Researcher: The target is an Immunity protein 63 domain-containing protein from Clostridia, possibly just one domain of it: MISFKQNEYNKILNEINKKLSTCGYTIDDLFFHHLHFDIKFTDPFGVYIAIEKQSYIVYYLNIHGVENKETFSTREELIFQIIWDGVVNYTLQTYKNNYRKAALDLLRKIDINYYNRIVSRKSLSL

The starting binder is a nanobody: QVQLQESGGGLVQAGGSLRLSCAASGRTLFRFGMGWFRQAPGKEREFVAAIIGIGSYTNYADSVKGRFTISRDNAKNTVYLQMNSLKPEDTAVYYCAADEYQLGDGDYDYWGQGTQVTVSS

The two are predicted to dock like this:
Amino acid sequence: MISFKQNEYNKILNEINKKLSTCGYTIDDLFFHHLHFDIKFTDPFGVYIAIEKQSYIVYYLNIHGVENKETFSTREELIFQIIWDGVVNYTLQTYKNNYRKAALDLLRKIDINYYNRIVSRKSLSL
Amino acid sequence: QVQLQESGGGLVQAGGSLRLSCAASGRTLFRFGMGWFRQAPGKEREFVAAIIGIGSYTNYADSVKGRFTISRDNAKNTVYLQMNSLKPEDTAVYYCAADEYQLGDGDYDYWGQGTQVTVSS
């Protein structure tokens, strides 16, 4: 029997990879294998998805420990943020310049609603 | 939404060091690409350094590589520019800037008011 946590981790992973499949990527491609589940913090450069009580939590590590922690009330909000984090990470490791164009082009192919959400952060000032 | 305030500028002799600080309020810096820029009198504003992405990637202008180090302290919501081996040509107003895309290219969304750095020979 799959535990509640493991079932939720599987749903998160499956939904993300389904969205990425339109571009031929997996989440491991975007994170270069630095994305992990649960709280066993063995990768000093890892991004960790955890479930605690009724919240989704992302831990961002560096060599000194947890650099940042963010909490999400829904799986949908968590997935949005993880996909954007992955796009940013992939872009910076893959390209030499024009990061914004590369990242936005990729996000648009993954999910047009995510693309619109990201670009609207700046359109509020227009 | 986010306000940036630079500090740590001043007068220093060539070969000296300064550390600039950029304190943010309103929102956490983790979600921004952070950059330092500078502008000397009669010149265009130029890129100095950036710390970007979720893995704290750093980029430097060629003119400062090996002498300047950008860093951030998320607990203090502050970005730093450690400037070593200063030269008279480093004299400028230094600006901190934040980019909501976390990528540090294109136009930055938020800017500080600047801090003067003067390097005497």
């Amino acid at each position: 029997m799959i535990s509640f946590k493991q079932n939720e981790y599987n749903k998160i992973l499956n939904e993300i990879n389904k969205k990425l499949s339109t571009c031929g990527y997996t989440i491991d491609d975007l994170f270069f294998h630095h994305l992990h589940f649960d709280i066993k913090f063995t990768d000093p450069f890892g991004v960790y998805i955890a479930i605690e009580k009724q919240s989704y939590i992302v831990y961002y590590l560096n060599i000194h420990g947890v650099e940042n922690k963010e909490t999400f009330s829904t799986r949908e909000e968590l997935i949005f943020q993880i996909i954007w984090d992955g796009v940013v990470n992939y872009t910076l490791q893959t390209y030499k310049n024009n990061y914004r164009k590369a990242a936005l082009d990729l996000l648009r192919k993954i999910d047009i609603n995510y693309y619109n959400r990201i670009v609207s952060r700046k359109s509020l000032s227009l | 939404q986010v306000q940036l305030q630079e500090s740590g500028g001043g007068l220093v002799q060539a070969g000296g060091s300064l550390r600039l600080s950029c304190a943010a309020s309103g929102r956490t810096l983790f979600r921004f690409g952070m950059g330092w820029f500078r502008q000397a009198p009669g010149k265009e504003r130029e890129f100095v350094a950036a710390i970007i992405g979720i893995g704290s990637y750093t980029n430097y202008a060629d003119s400062v590589k090996g002498r300047f180090t950008i860093s951030r302290d998320n607990a203090k919501n502050t970005v730093y520019l450690q400037m070593n081996s200063l030269k008279p040509e480093d004299t400028a107003v230094y600006y901190c800037a934040a980019d909501e895309y976390q990528l540090g290219d294109g136009d930055y969304d938020y800017w500080g008011q600047g801090t003067q750095v003067t390097v005497s020979s």

With each chain numbered sequentially, what does the site look like?

Modeller: It spans helices and strands. The nanobody's CDR1 meets the target's Tyr60 and acidic Glu70 and Asp85, CDR2 lies against Asp85, Leu92 and Gln93, and CDR3 reaches Trp84, Tyr99 and basic Arg100 and Lys122. All structures and binding effects here come from computation rather than measurement.

Researcher: What does Arg31Ala + Gly106Leu do to the nanobody?

Modeller: It is predicted to bind far more weakly, with no reliable placement on the target. In CDR1, Arg31 forms salt bridges with the target's Glu70 and Asp85, hydrogen-bonds to Tyr60 and rests against Gln81. Alanine offers neither that charge nor that reach, but Gly106 in CDR3 changes too, so the blame cannot be divided here.

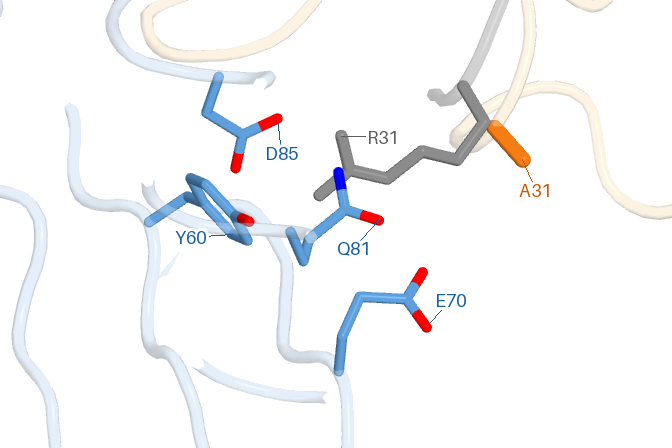
Arg31Ala near Tyr60, Glu70, Gln81 and Asp85, with the old side chain gray, the new one orange and target residues blue. Dashes in these pictures mark polar contacts in a single prediction; the discussion ignores those that don't recur across predictions.

Researcher: And Asp109Ser, in CDR3?

Modeller: The modelled interaction gets weaker. Aspartate pairs with the target's Lys122, whereas neutral serine holds no lasting contact, so the lost salt bridge is a likely cause. The starting design remains the running best.

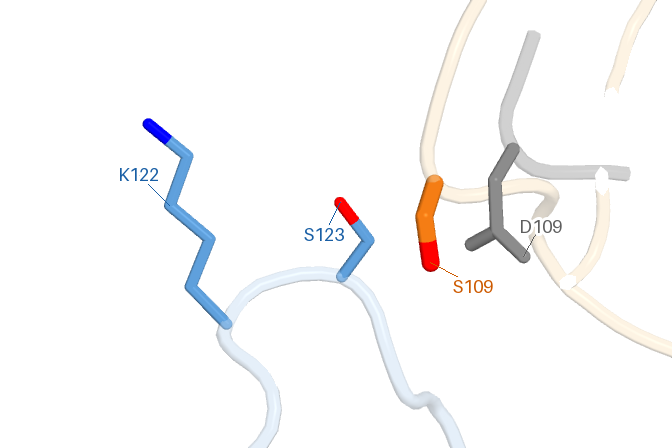
Asp109Ser with the target's Lys122 and Ser123.

Researcher: What about Tyr101Glu, in the same loop?

Modeller: It comes out behind in the prediction. The tyrosine lies against the target's Trp84, Arg100, Ile118 and Lys122. Glutamate gains a salt bridge to Arg100 but leaves Trp84 and Ile118, and the binder's Asp99 loses its own bridge to Arg100. Charge seems a poor exchange for the ring.

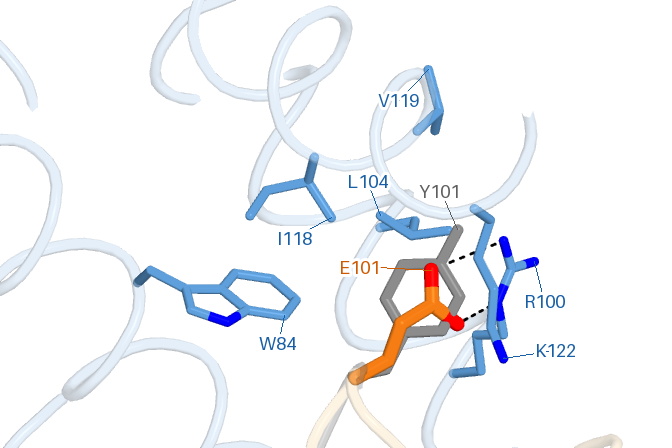
Tyr101Glu among the target's Trp84, Arg100, Ile118 and Lys122.

Researcher: How does Tyr101Gln compare?

Modeller: This candidate is predicted to bind more weakly than the running best. Glutamine keeps much of the packing and hydrogen-bonds to the backbone of the target's Ile118, but misses Trp84. A flexible amide probably covers this surface less well than a broad ring.

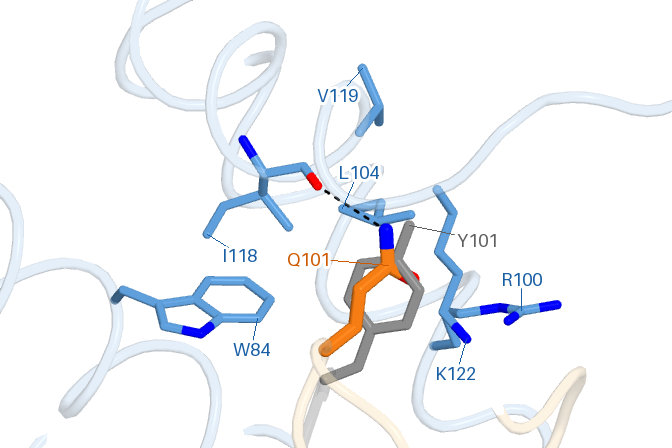
Tyr101Gln beside the target's Trp84, Arg100 and Ile118.

Researcher: And Tyr101Ala?

Modeller: Predicted binding weakens. Alanine only grazes the target's Trp84, Val88 and Arg100 and no longer reaches Ile118 or Lys122, again suggesting that the ring's bulk matters.

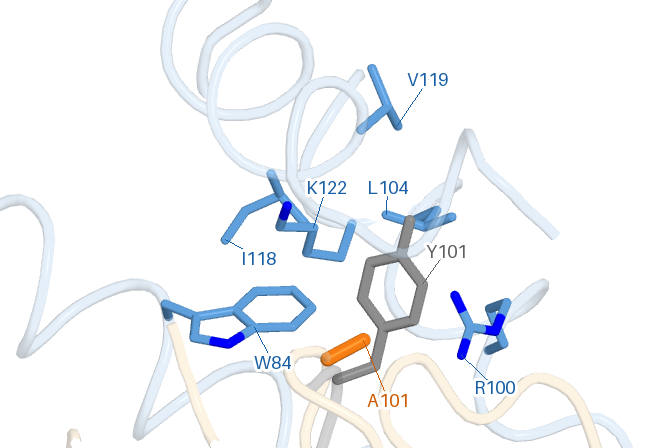
Tyr101Ala with the target's Trp84, Arg100, Ile118 and Lys122.

Researcher: What happens with Phe30Asp + Arg31Trp in CDR1?

Modeller: It falls far behind in the prediction, and no dependable binding arrangement emerges. Phe30 normally rests on the target's Tyr60 and Asn68. The pair removes that ring and adds a negative charge while taking away the arginine, plausibly a bad match for an acidic patch. Neither mutation can be singled out.

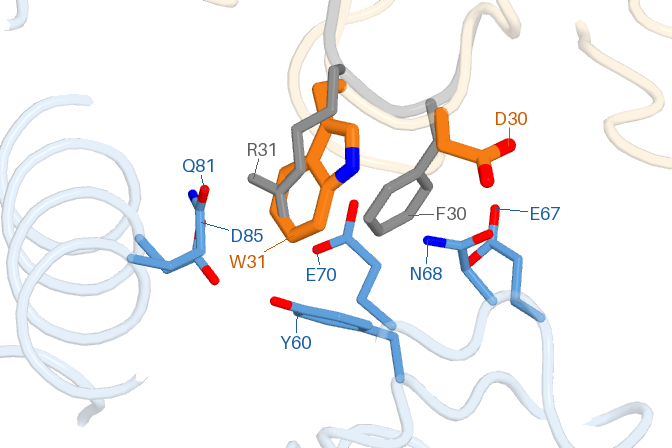
Phe30Asp + Arg31Trp, laid onto the earlier design's pose, near the target's Tyr60, Asn68, Glu70 and Asp85.

Researcher: How about Tyr101Asn + Asp107Glu in CDR3?

Modeller: The modelled interaction is weaker. Asparagine trades the tyrosine's packing for a hydrogen bond to the target's Arg121. Glu107 makes a backbone hydrogen bond with Arg100, which aspartate only brushes. Losing the ring fits the earlier results, though the two effects are not separated.

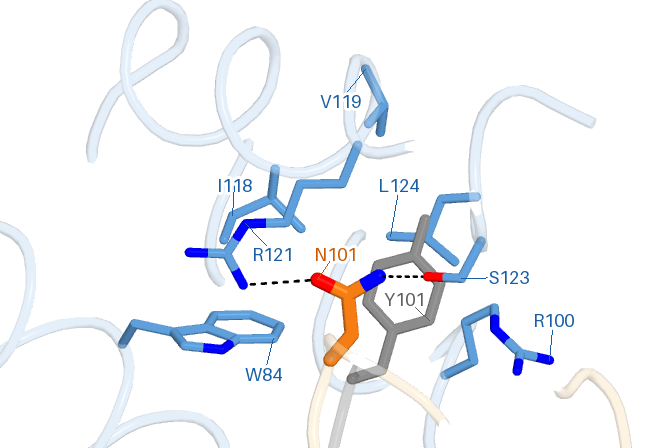
Tyr101Asn with the target's Trp84, Arg100, Ile118 and Arg121.

Researcher: What does Phe30His do?

Modeller: It is expected to bind more weakly. Histidine touches the target's Asn68 and Glu70 but leaves Tyr60. The smaller, more polar ring may suit this spot less well.

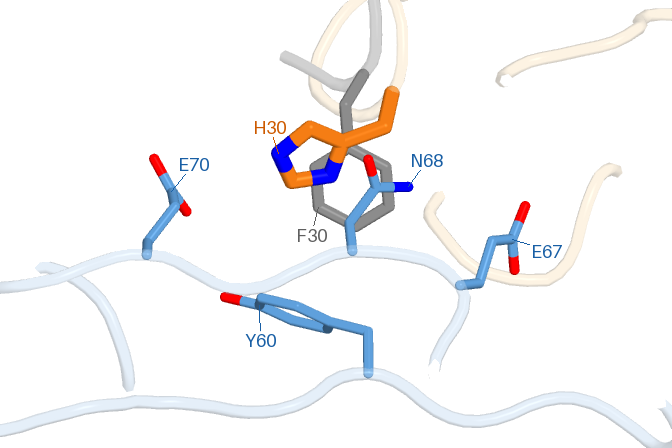
Phe30His near the target's Tyr60, Glu67, Asn68 and Glu70.

Researcher: And Asp107Asn?

Modeller: That comes out behind in the prediction. Asp107 only skims the target's Arg100 and Lys122, and asparagine has no stable contact. Yet the binder's Asp99 loses its salt bridge, and Tyr101 leaves the target's Trp84 and Arg100. The negative charge may help position CDR3 against this basic surface.

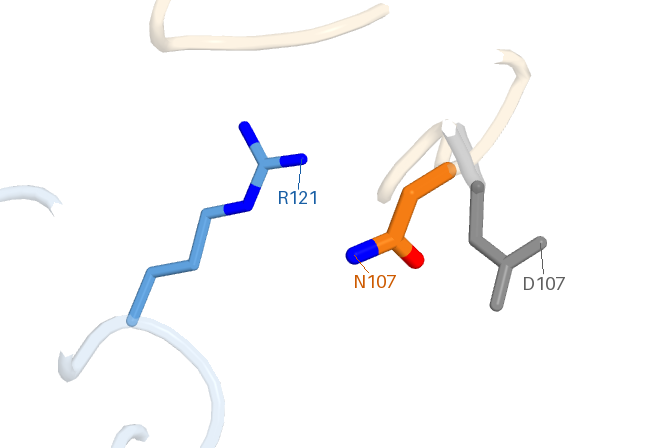
Asp107Asn near the target's Arg121, with the old binder laid onto the new pose.

Researcher: What about Gly106Leu alone?

Modeller: The modelled interaction weakens, and the nanobody shifts. Glycine hardly meets the target's Arg100, and leucine finds no steady partner, while the same Asp99 and Tyr101 contacts disappear. Glycine may allow a loop shape that leucine resists. The drop is smaller than with Arg31Ala included, suggesting that the binder's arginine matters too.

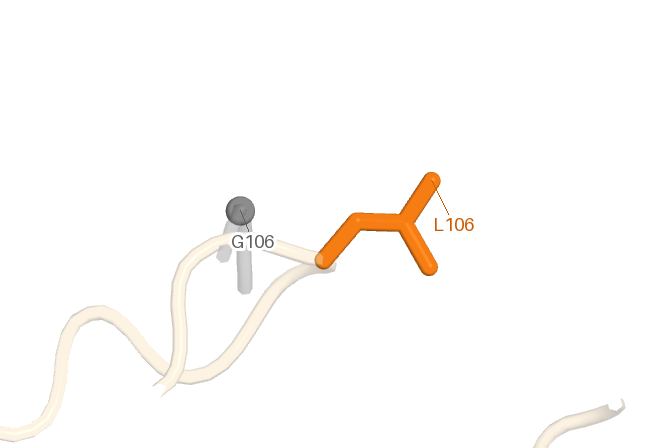
Gly106Leu, with the old binder laid onto the new pose and no target residue close enough to draw.

Researcher: How does Leu103Val + Asp105Asn fare in CDR3?

Modeller: Weaker binding is predicted. The shorter valine keeps the target's Leu92, Tyr99 and Arg100 but misses Val88. Asn105 still touches Tyr99 but loses aspartate's hydrogen bonds to the Tyr99 and Arg100 backbone, where a carboxylate is a good acceptor. Either mutation could be responsible.

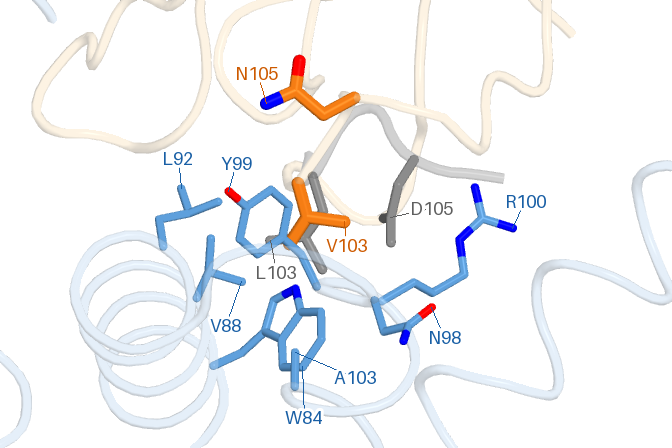
Leu103Val + Asp105Asn around the target's Val88, Leu92, Tyr99 and Arg100.

Researcher: And Phe30His + Tyr57Leu?

Modeller: The pair trails the running best in the prediction. This time His30 keeps the target's Tyr60 and hydrogen-bonds to Asn68 and Glu70. In CDR2, Leu57 retains Leu92 but loses tyrosine's packing and hydrogen bond with Gln93. Since Phe30His is unfavorable alone, the leucine's share is unclear.

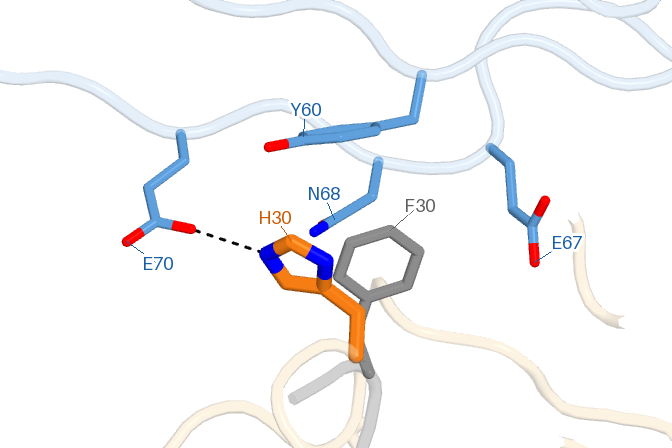
Phe30His beside the target's Tyr60, Asn68 and Glu70.

Researcher: What about Phe30Ala + Asp109Thr?

Modeller: The modelled interaction gets much weaker, and the nanobody cannot be placed with confidence. The mutations remove both the ring against the target's Tyr60 and the charge facing Lys122. Losing holds in two loops at once may explain the size of the drop.

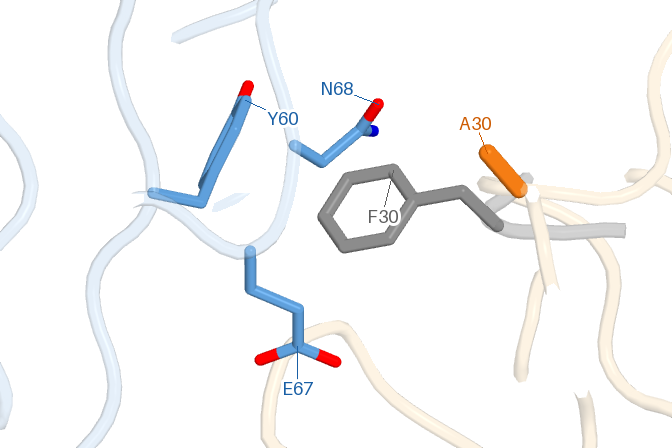
Phe30Ala with the target's Tyr60, Glu67 and Asn68.

Researcher: What happens with Ile52Val + Ile54Tyr in CDR2?

Modeller: It is predicted to bind more tightly and becomes the running best. Val52 keeps isoleucine's contact with the target's Leu92. Where Ile54 rests on Asp85, tyrosine also spreads over the target's Phe31, Val47, Tyr60 and Asn89. A large ring with a polar tip suits that mixed surface and plausibly explains the gain, though neither mutation appears alone.

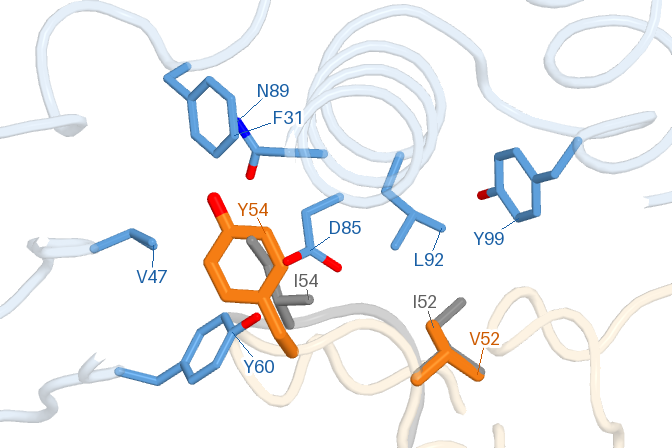
Ile52Val + Ile54Tyr among the target's Phe31, Val47, Tyr60, Asp85, Asn89 and Leu92.

Researcher: And adding Asn59Gln in CDR2?

Modeller: It comes out ahead in the prediction and is kept. Asparagine just brushes the target's Tyr99, and the longer glutamine lightly touches Leu92 as well. Such faint contacts do not explain the gain.

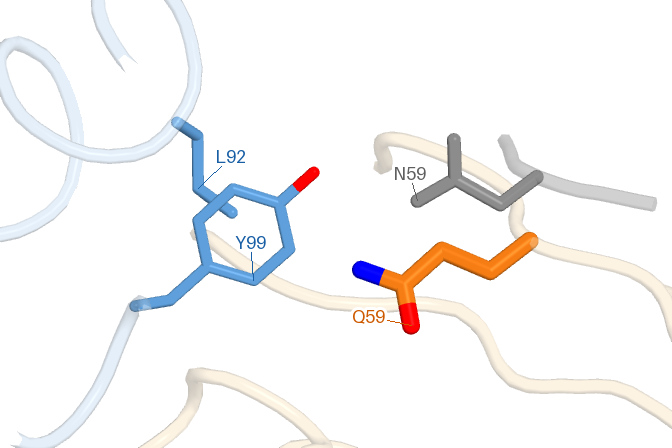
Asn59Gln near the target's Leu92 and Tyr99.

Researcher: Which design is best overall?

Modeller: The one carrying Ile52Val + Ile54Tyr + Asn59Gln, which is predicted to bind far more tightly than the start and has a confidently modelled interface: QVQLQESGGGLVQAGGSLRLSCAASGRTLFRFGMGWFRQAPGKEREFVAAIVGYGSYTQYADSVKGRFTISRDNAKNTVYLQMNSLKPEDTAVYYCAADEYQLGDGDYDYWGQGTQVTVSS

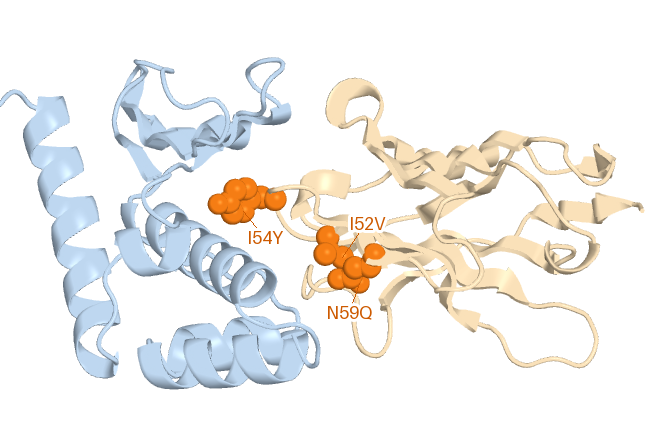
The final complex, with the target pale blue, the binder pale orange and side chains that differ from the start as orange spheres.

Researcher: So what does this target want from a binder?

Modeller: In CDR1, the predictions favor phenylalanine at 30 against the target's Tyr60 and arginine at 31 between Glu70 and Asp85. In CDR2, they favor the combination of Val52 on the target's Leu92 and a broad Tyr54, with Gln59 nearby. In the final model, the binder's Tyr54 and Tyr57 both hydrogen-bond to the target's Asn89, and Tyr57 also holds Gln93.

In CDR3, they favor an aromatic Tyr101 against the target's Arg100 and Ile118, a hydrophobic Leu103 reaching Val88 and Leu92, and Gln102 hydrogen-bonding to Trp84. The binder's aspartates at 99, 105 and 107 suit the region around Arg100. Asp109 also looks worth keeping, although its salt bridge is absent from the final model.

The predictions argue against replacing the rings at 30 and 101 with smaller or polar side chains, removing charges that complement the target, or putting leucine in place of Gly106.